Biochemist: The target is Doc, the toxin of a type II toxin-antitoxin system from Maricaulaceae: MSEDIRLLPLPAILDAYQREMDVTGGARGLRDEGALKSAISRAENKLAYADPPPEIFDLAASIGFGIAKNHPFVDGNKRMTFIASYMMLRINGWYLDATERDATHTMLALADGSLDEAGFLTWLKQWSYRL

The starting design is a 69-residue minibinder: QKYKFGENEEDLNRLFFAAMGYLYKFAGSSEKEIYKRAEKFIKENGLSPKQAKLVRAAALAFLTLERLA

Folding the sequences together gives this model.
Amino acid sequence: MSEDIRLLPLPAILDAYQREMDVTGGARGLRDEGALKSAISRAENKLAYADPPPEIFDLAASIGFGIAKNHPFVDGNKRMTFIASYMMLRINGWYLDATERDATHTMLALADGSLDEAGFLTWLKQWSYRL
Amino acid sequence: QKYKFGENEEDLNRLFFAAMGYLYKFAGSSEKEIYKRAEKFIKENGLSPKQAKLVRAAALAFLTLERLA
Repeated sequence: MSEDIRLLPLPAILDAYQREMDVTGGARGLRDEGALKSAISRAENKLAYADPPPEIFDLAASIGFGIAKNHPFVDGNKRMTFIASYMMLRINGWYLDATERDATHTMLALADGSLDEAGFLTWLKQWSYRL
Repeated sequence: QKYKFGENEEDLNRLFFAAMGYLYKFAGSSEKEIYKRAEKFIKENGLSPKQAKLVRAAALAFLTLERLA
């Protein structure tokens, strides 16, 4: 690997899901466990095999877009799209510097299909920074 | 200060999640109140400018999640 990039493992995503649902509510559960594993596998496969090697932003976009499109949870898919992307950035030392309104609109655009993965990647690159 | 945070990556991660945990106590509050609580957290813990930016990033994440709820 060209960089020591960390990936979100499935247990970390599920732990974050349980915590978020405890706080903000909604119907709880996995609608489709395979859909979640597929979204995670996309990022894993990019890290393992992509040429050229991915950047951290490619992986964050991949996992977030995968959750938005695959809709693996009964409820909270928009929240988990944001959480998974944000945590991928955070565990690799990056921080999002956007407004909460902009981040919200971006997640809604992913959910309704008006923003594709490439557009989401561009947005992440534009508004992320290192401290 | 109850918690001492350095500026290495591990401590910044710990700070981010500590700030998120603190803000969850005020779930349902207005956006103005959440930012006010974030500033109070910064002041009470004597955080550096770099650490303060991280706490404000935690407030952004918290508010985004509430909007998406």

How does it sit?

Structural biologist: Its third helix supplies most of the interface, with A61, T64 and L65 around the target's F82, and L68 reaching the target's M107. Helix 1 meets the target's R90 and E20, and helix 2 approaches its E100. All structures and binding changes here are computed predictions, not observations.

Biochemist: Each round builds on the best design so far, the template. What is expected of A18→S?

Structural biologist: A18, in helix 1, has no lasting contact with the target. Binding likely improves, so this becomes the template. Serine makes no lasting contact either, but the binder's L12 now meets the target's L131, suggesting an indirect effect.

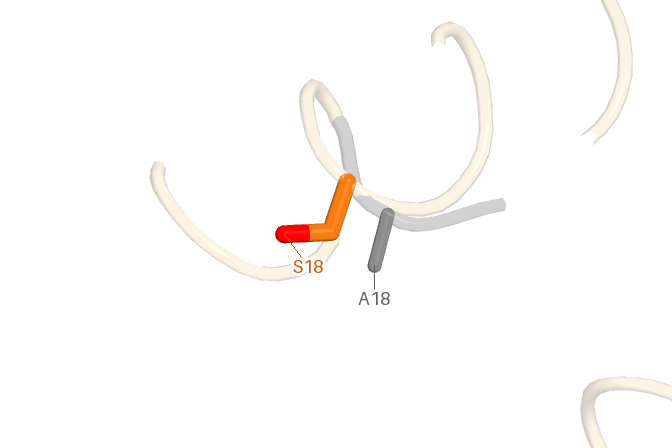
A18→S, with no target residue near enough to draw; close-ups show old side chains gray, new ones orange and target residues blue. Dashes in these pictures mark polar contacts in a single prediction; a bond that most other predictions lack is treated as absent in the text.

Biochemist: How does L12→F affect the bound state?

Structural biologist: Besides touching L131, L12 makes a backbone hydrogen bond to the target's R90. The complex is predicted to be destabilised. Phenylalanine only grazes R90, and the binder's Y24 loses its hydrogen bond to the target's E20, so the ring may unsettle helix 1.

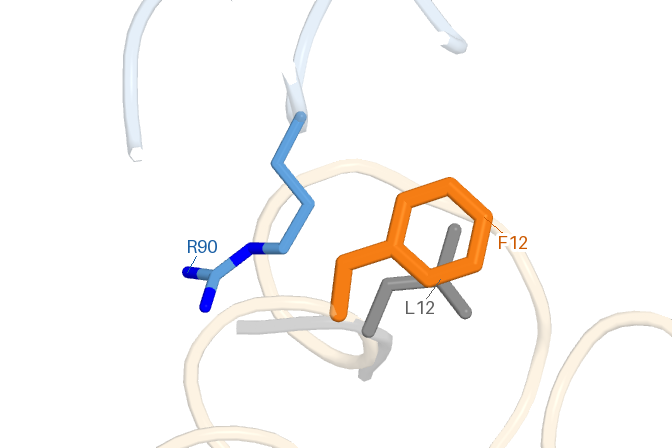
L12→F beside target R90, with the old binder laid onto the new pose.

Biochemist: Would R56→E compromise the binder's hold?

Structural biologist: R56, in helix 3, has no regular partner on the target. The predicted hold is far weaker, and the binder cannot be placed reliably. Direct contacts don't explain this.

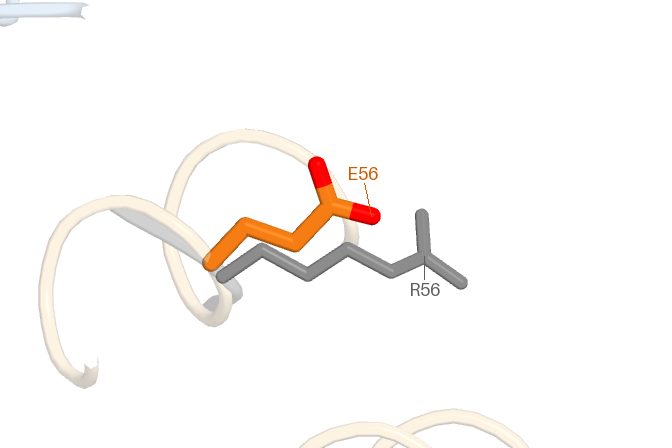
R56→E, with no target residue near enough to draw.

Biochemist: Is binding preserved with N13→Y, Y24→E and A69→E?

Structural biologist: N13 hydrogen-bonds to the target's R90, Y24 meets its E20 and V23, and A69 its T24 and R79. Predicted binding is greatly reduced, with no dependable pose. Lost hydrogen bonds or repulsion from E20 could contribute, but no substitution can be singled out.

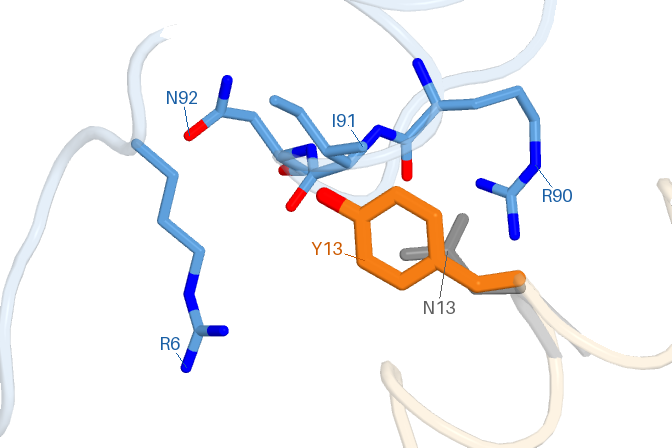
N13→Y, laid onto the earlier pose, with target R6, R90, I91 and N92.

Biochemist: Is the L60→K variant stronger or weaker?

Structural biologist: In the template, L60 on helix 3 rests against the target's E100. The variant is predicted to be much stronger and is carried forward. Lysine lies against the target's D97 and forms a salt bridge with it. A positive charge probably suits this acidic stretch better than leucine does.

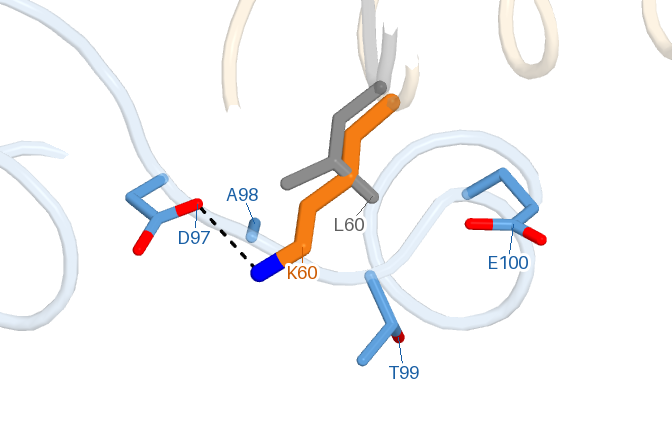
L60→K with target D97, A98, T99 and E100.

Biochemist: Does combining K25→S, Y35→R and F62→Y outperform that?

Structural biologist: Only Y35, in helix 2, engages the target, touching and hydrogen-bonding to E100. The combination is expected to bind better and becomes the template. R35 forms a salt bridge with E100, while S25 and Y62 stay off the interface. The binder's Y24 also gains the target's R19, and its E31 eases away from E100. Better charge pairing is plausible, though the credit cannot be divided.

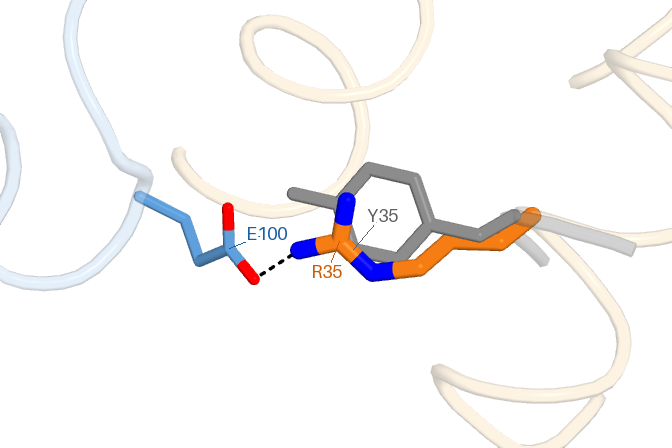
Y35→R with target E100.

Biochemist: What is the expectation for K60→Q?

Structural biologist: K60 holds that salt bridge to the target's D97. Binding is likely impaired. Glutamine hydrogen-bonds to D97, but the binder's A57 loses contact with it. With both leucine and glutamine trailing lysine, the charge seems to matter.

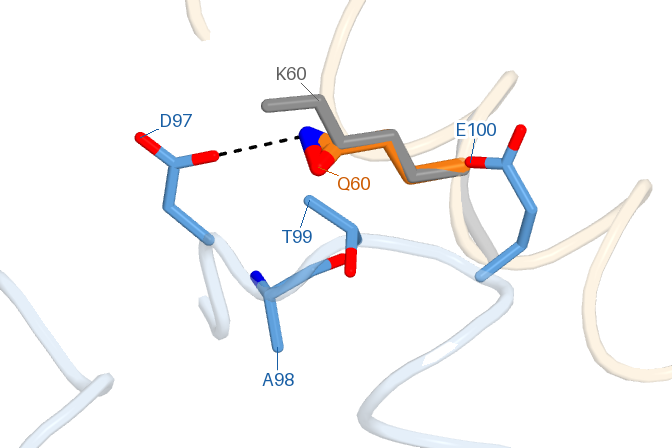
K60→Q with target D97, A98, T99 and E100.

Biochemist: What does A61→L do to the bound state?

Structural biologist: A61, in helix 3, nestles against the target's F82 and Y86. The modelled complex is destabilised. Leucine touches both rings, but the binder's L65 loses F82, so the extra bulk probably displaces useful packing.

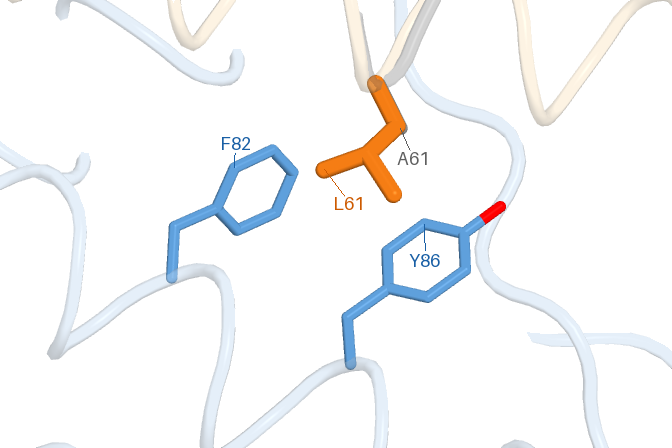
A61→L with target F82 and Y86.

Biochemist: Would A57→M compromise the hold?

Structural biologist: A57, a helical turn earlier, touches the target's loop residues Y95 and D97. The hold is predicted to loosen. Methionine also reaches the target's L131, but the binder's L12 loses that residue, and its F16 and L54 lose the target's R90. The longer side chain may wedge its neighbours away.

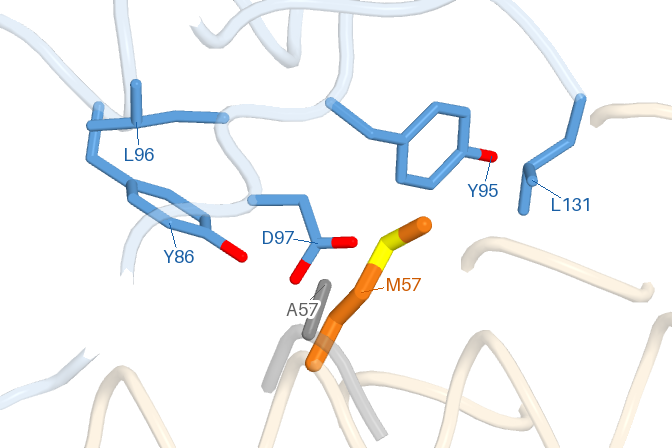
A57→M with target Y86, Y95, L96, D97 and L131.

Biochemist: Is binding preserved with E9→D, L68→I and A69→R?

Structural biologist: E9 forms a salt bridge with the target's R90, L68 touches its K78, R79, T104 and M107, and the terminal A69 its T24 and R79. Predicted binding is reduced. The shorter aspartate scarcely reaches R90, isoleucine keeps leucine's partners, and arginine brings positive charge close to R79. Either electrostatic change might outweigh a new salt bridge from the binder's E10 to the target's R6.

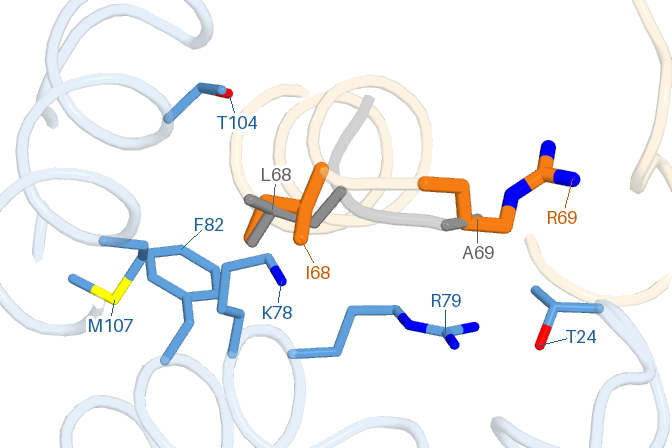
L68→I and A69→R with target T24, K78, R79, F82, T104 and M107.

Biochemist: Do N13→H, F16→Q and F17→I make a stronger or weaker binder?

Structural biologist: Along helix 1, N13 hydrogen-bonds to the target's R90, F16 lies against its Y86 and R90, and F17 against its M87. The prediction is weaker. Histidine and glutamine only brush those partners, and isoleucine has none. This face probably loses its close fit, though the individual effects are unresolved.

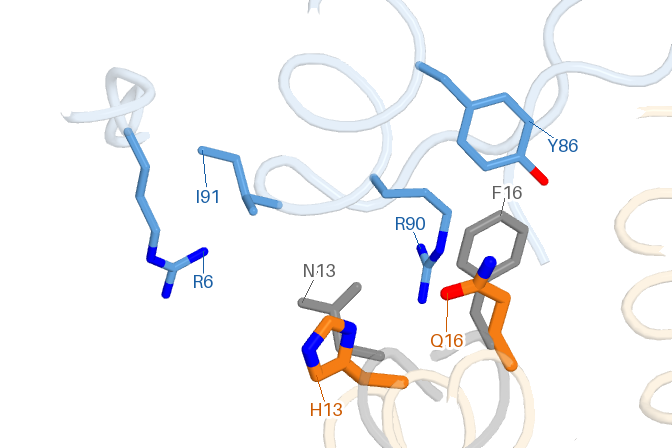
F16→Q and N13→H with target R6, Y86, R90 and I91.

Biochemist: Does L65→D outperform the template?

Structural biologist: L65, in helix 3, sits among the target's E20, R79, F82 and I83. The variant is predicted to underperform by a wide margin. The binder adopts a different pose, with aspartate near the target's like-charged D15. Burying a carboxylate against F82 and I83, beside E20, is presumably too costly.

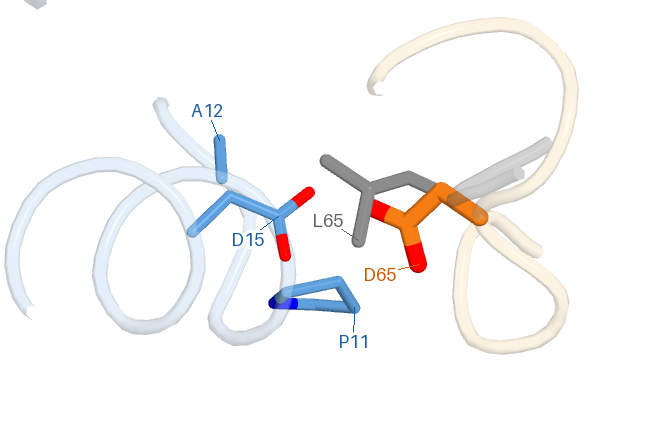
L65→D with target P11, A12 and D15, the old binder laid onto the new pose.

Biochemist: What is expected of L68→H?

Structural biologist: L68 lies between the target's K78, R79, T104 and M107. Binding is likely severely impaired, and no trustworthy pose emerges. A polar ring may be a poor substitute for leucine against methionine and the nonpolar parts of the other side chains.

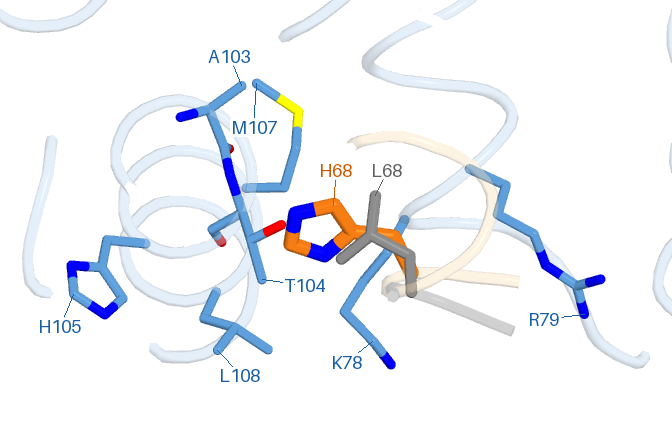
L68→H, laid onto the earlier pose, with target residues including K78, R79, T104 and M107.

Biochemist: How does F17→L affect the bound state?

Structural biologist: F17 touches the target's M87. Predicted stability is about the same, and the template stays. Leucine meets the target's R90 instead. The binder's K53 gains polar contacts with the target's Y95 and D97, while its K50, L54 and K60 lose some packing, so the changes may cancel.

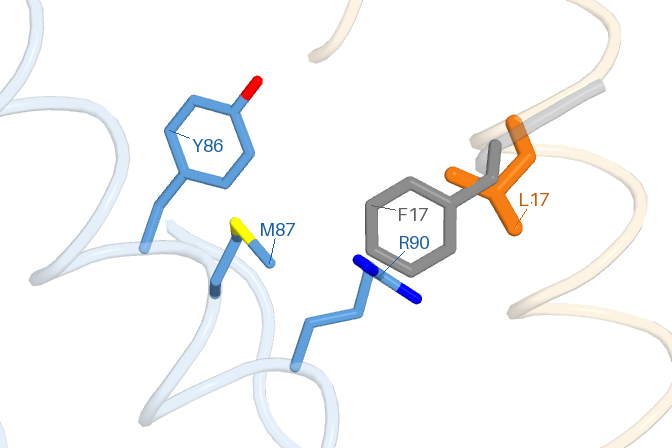
F17→L with target Y86, M87 and R90.

Biochemist: Would Y24→R, L65→A and R67→K compromise the hold?

Structural biologist: Y24 meets the target's R19, E20 and V23, L65 the patch around its F82, and R67 its E100 and T104. The hold is expected to weaken sharply. Arginine forms a salt bridge with E20, but alanine hardly reaches the patch and lysine loses T104. Missing leucine packing would fit the aspartate result, though this round doesn't isolate it.

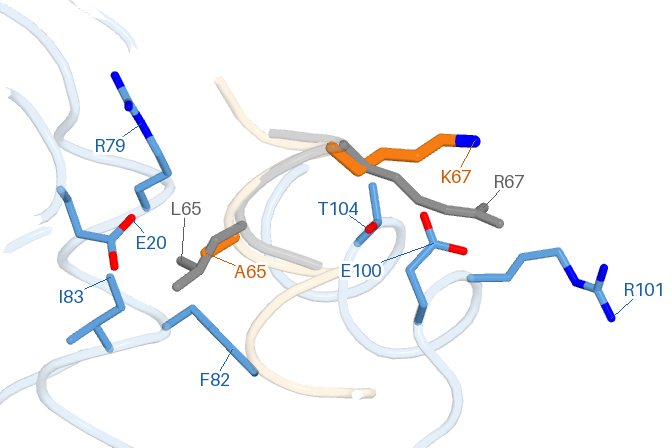
L65→A and R67→K with target E20, R79, F82, I83, E100, R101 and T104.

Biochemist: Is binding preserved with A57→W?

Structural biologist: A57 sits against the target's Y95 and D97. Predicted binding is reduced. Tryptophan adds the target's Y129 and L131 and a hydrogen bond to D97, yet the binder's F16 and L54 lose the target's R90, and K60 fits less closely against D97. As with methionine, bulk seems to cost the neighbours more than it gains.

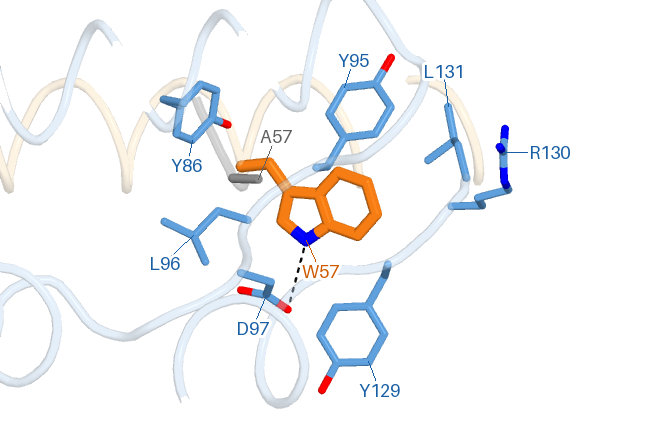
A57→W with target Y86, Y95, L96, D97, Y129, R130 and L131.

Biochemist: Which design comes out best overall?

Structural biologist: The one carrying A18→S, K25→S, Y35→R, L60→K and F62→Y, predicted to bind far better than the start, with a confidently modelled interface: QKYKFGENEEDLNRLFFSAMGYLYSFAGSSEKEIRKRAEKFIKENGLSPKQAKLVRAAAKAYLTLERLA

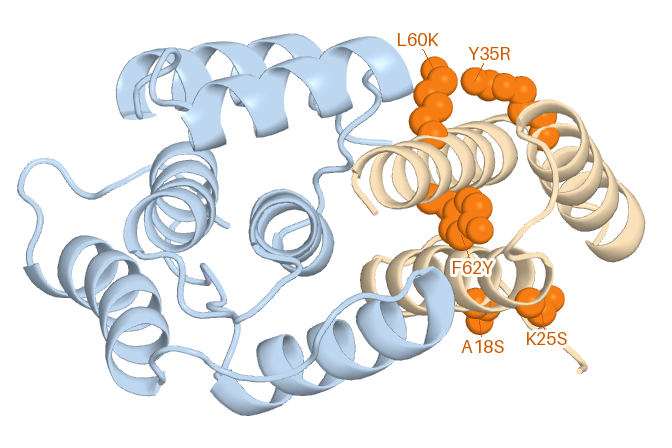
The final complex, target pale blue and binder pale orange, with side chains that differ from the start as orange spheres.

Biochemist: What does this target want from a binder?

Structural biologist: The predictions favour a closely fitting helix 3, with L65 against the target's F82 and I83, L68 against its M107, and small alanines at binder positions 57 and 61. They favour positive charge facing the acidic stretch: K60 for the target's D97 and, less certainly, R35 for its E100. On helix 1, they support keeping L12 by the target's L131 and, judging from combined substitutions, acidic E9, polar N13 and aromatic F16 around its R90. Away from the interface, they prefer the binder's S18 and R56. They disfavour bulk at binder positions 12, 57 and 61, glutamate at 56, and polar replacements for the leucines at 65 and 68.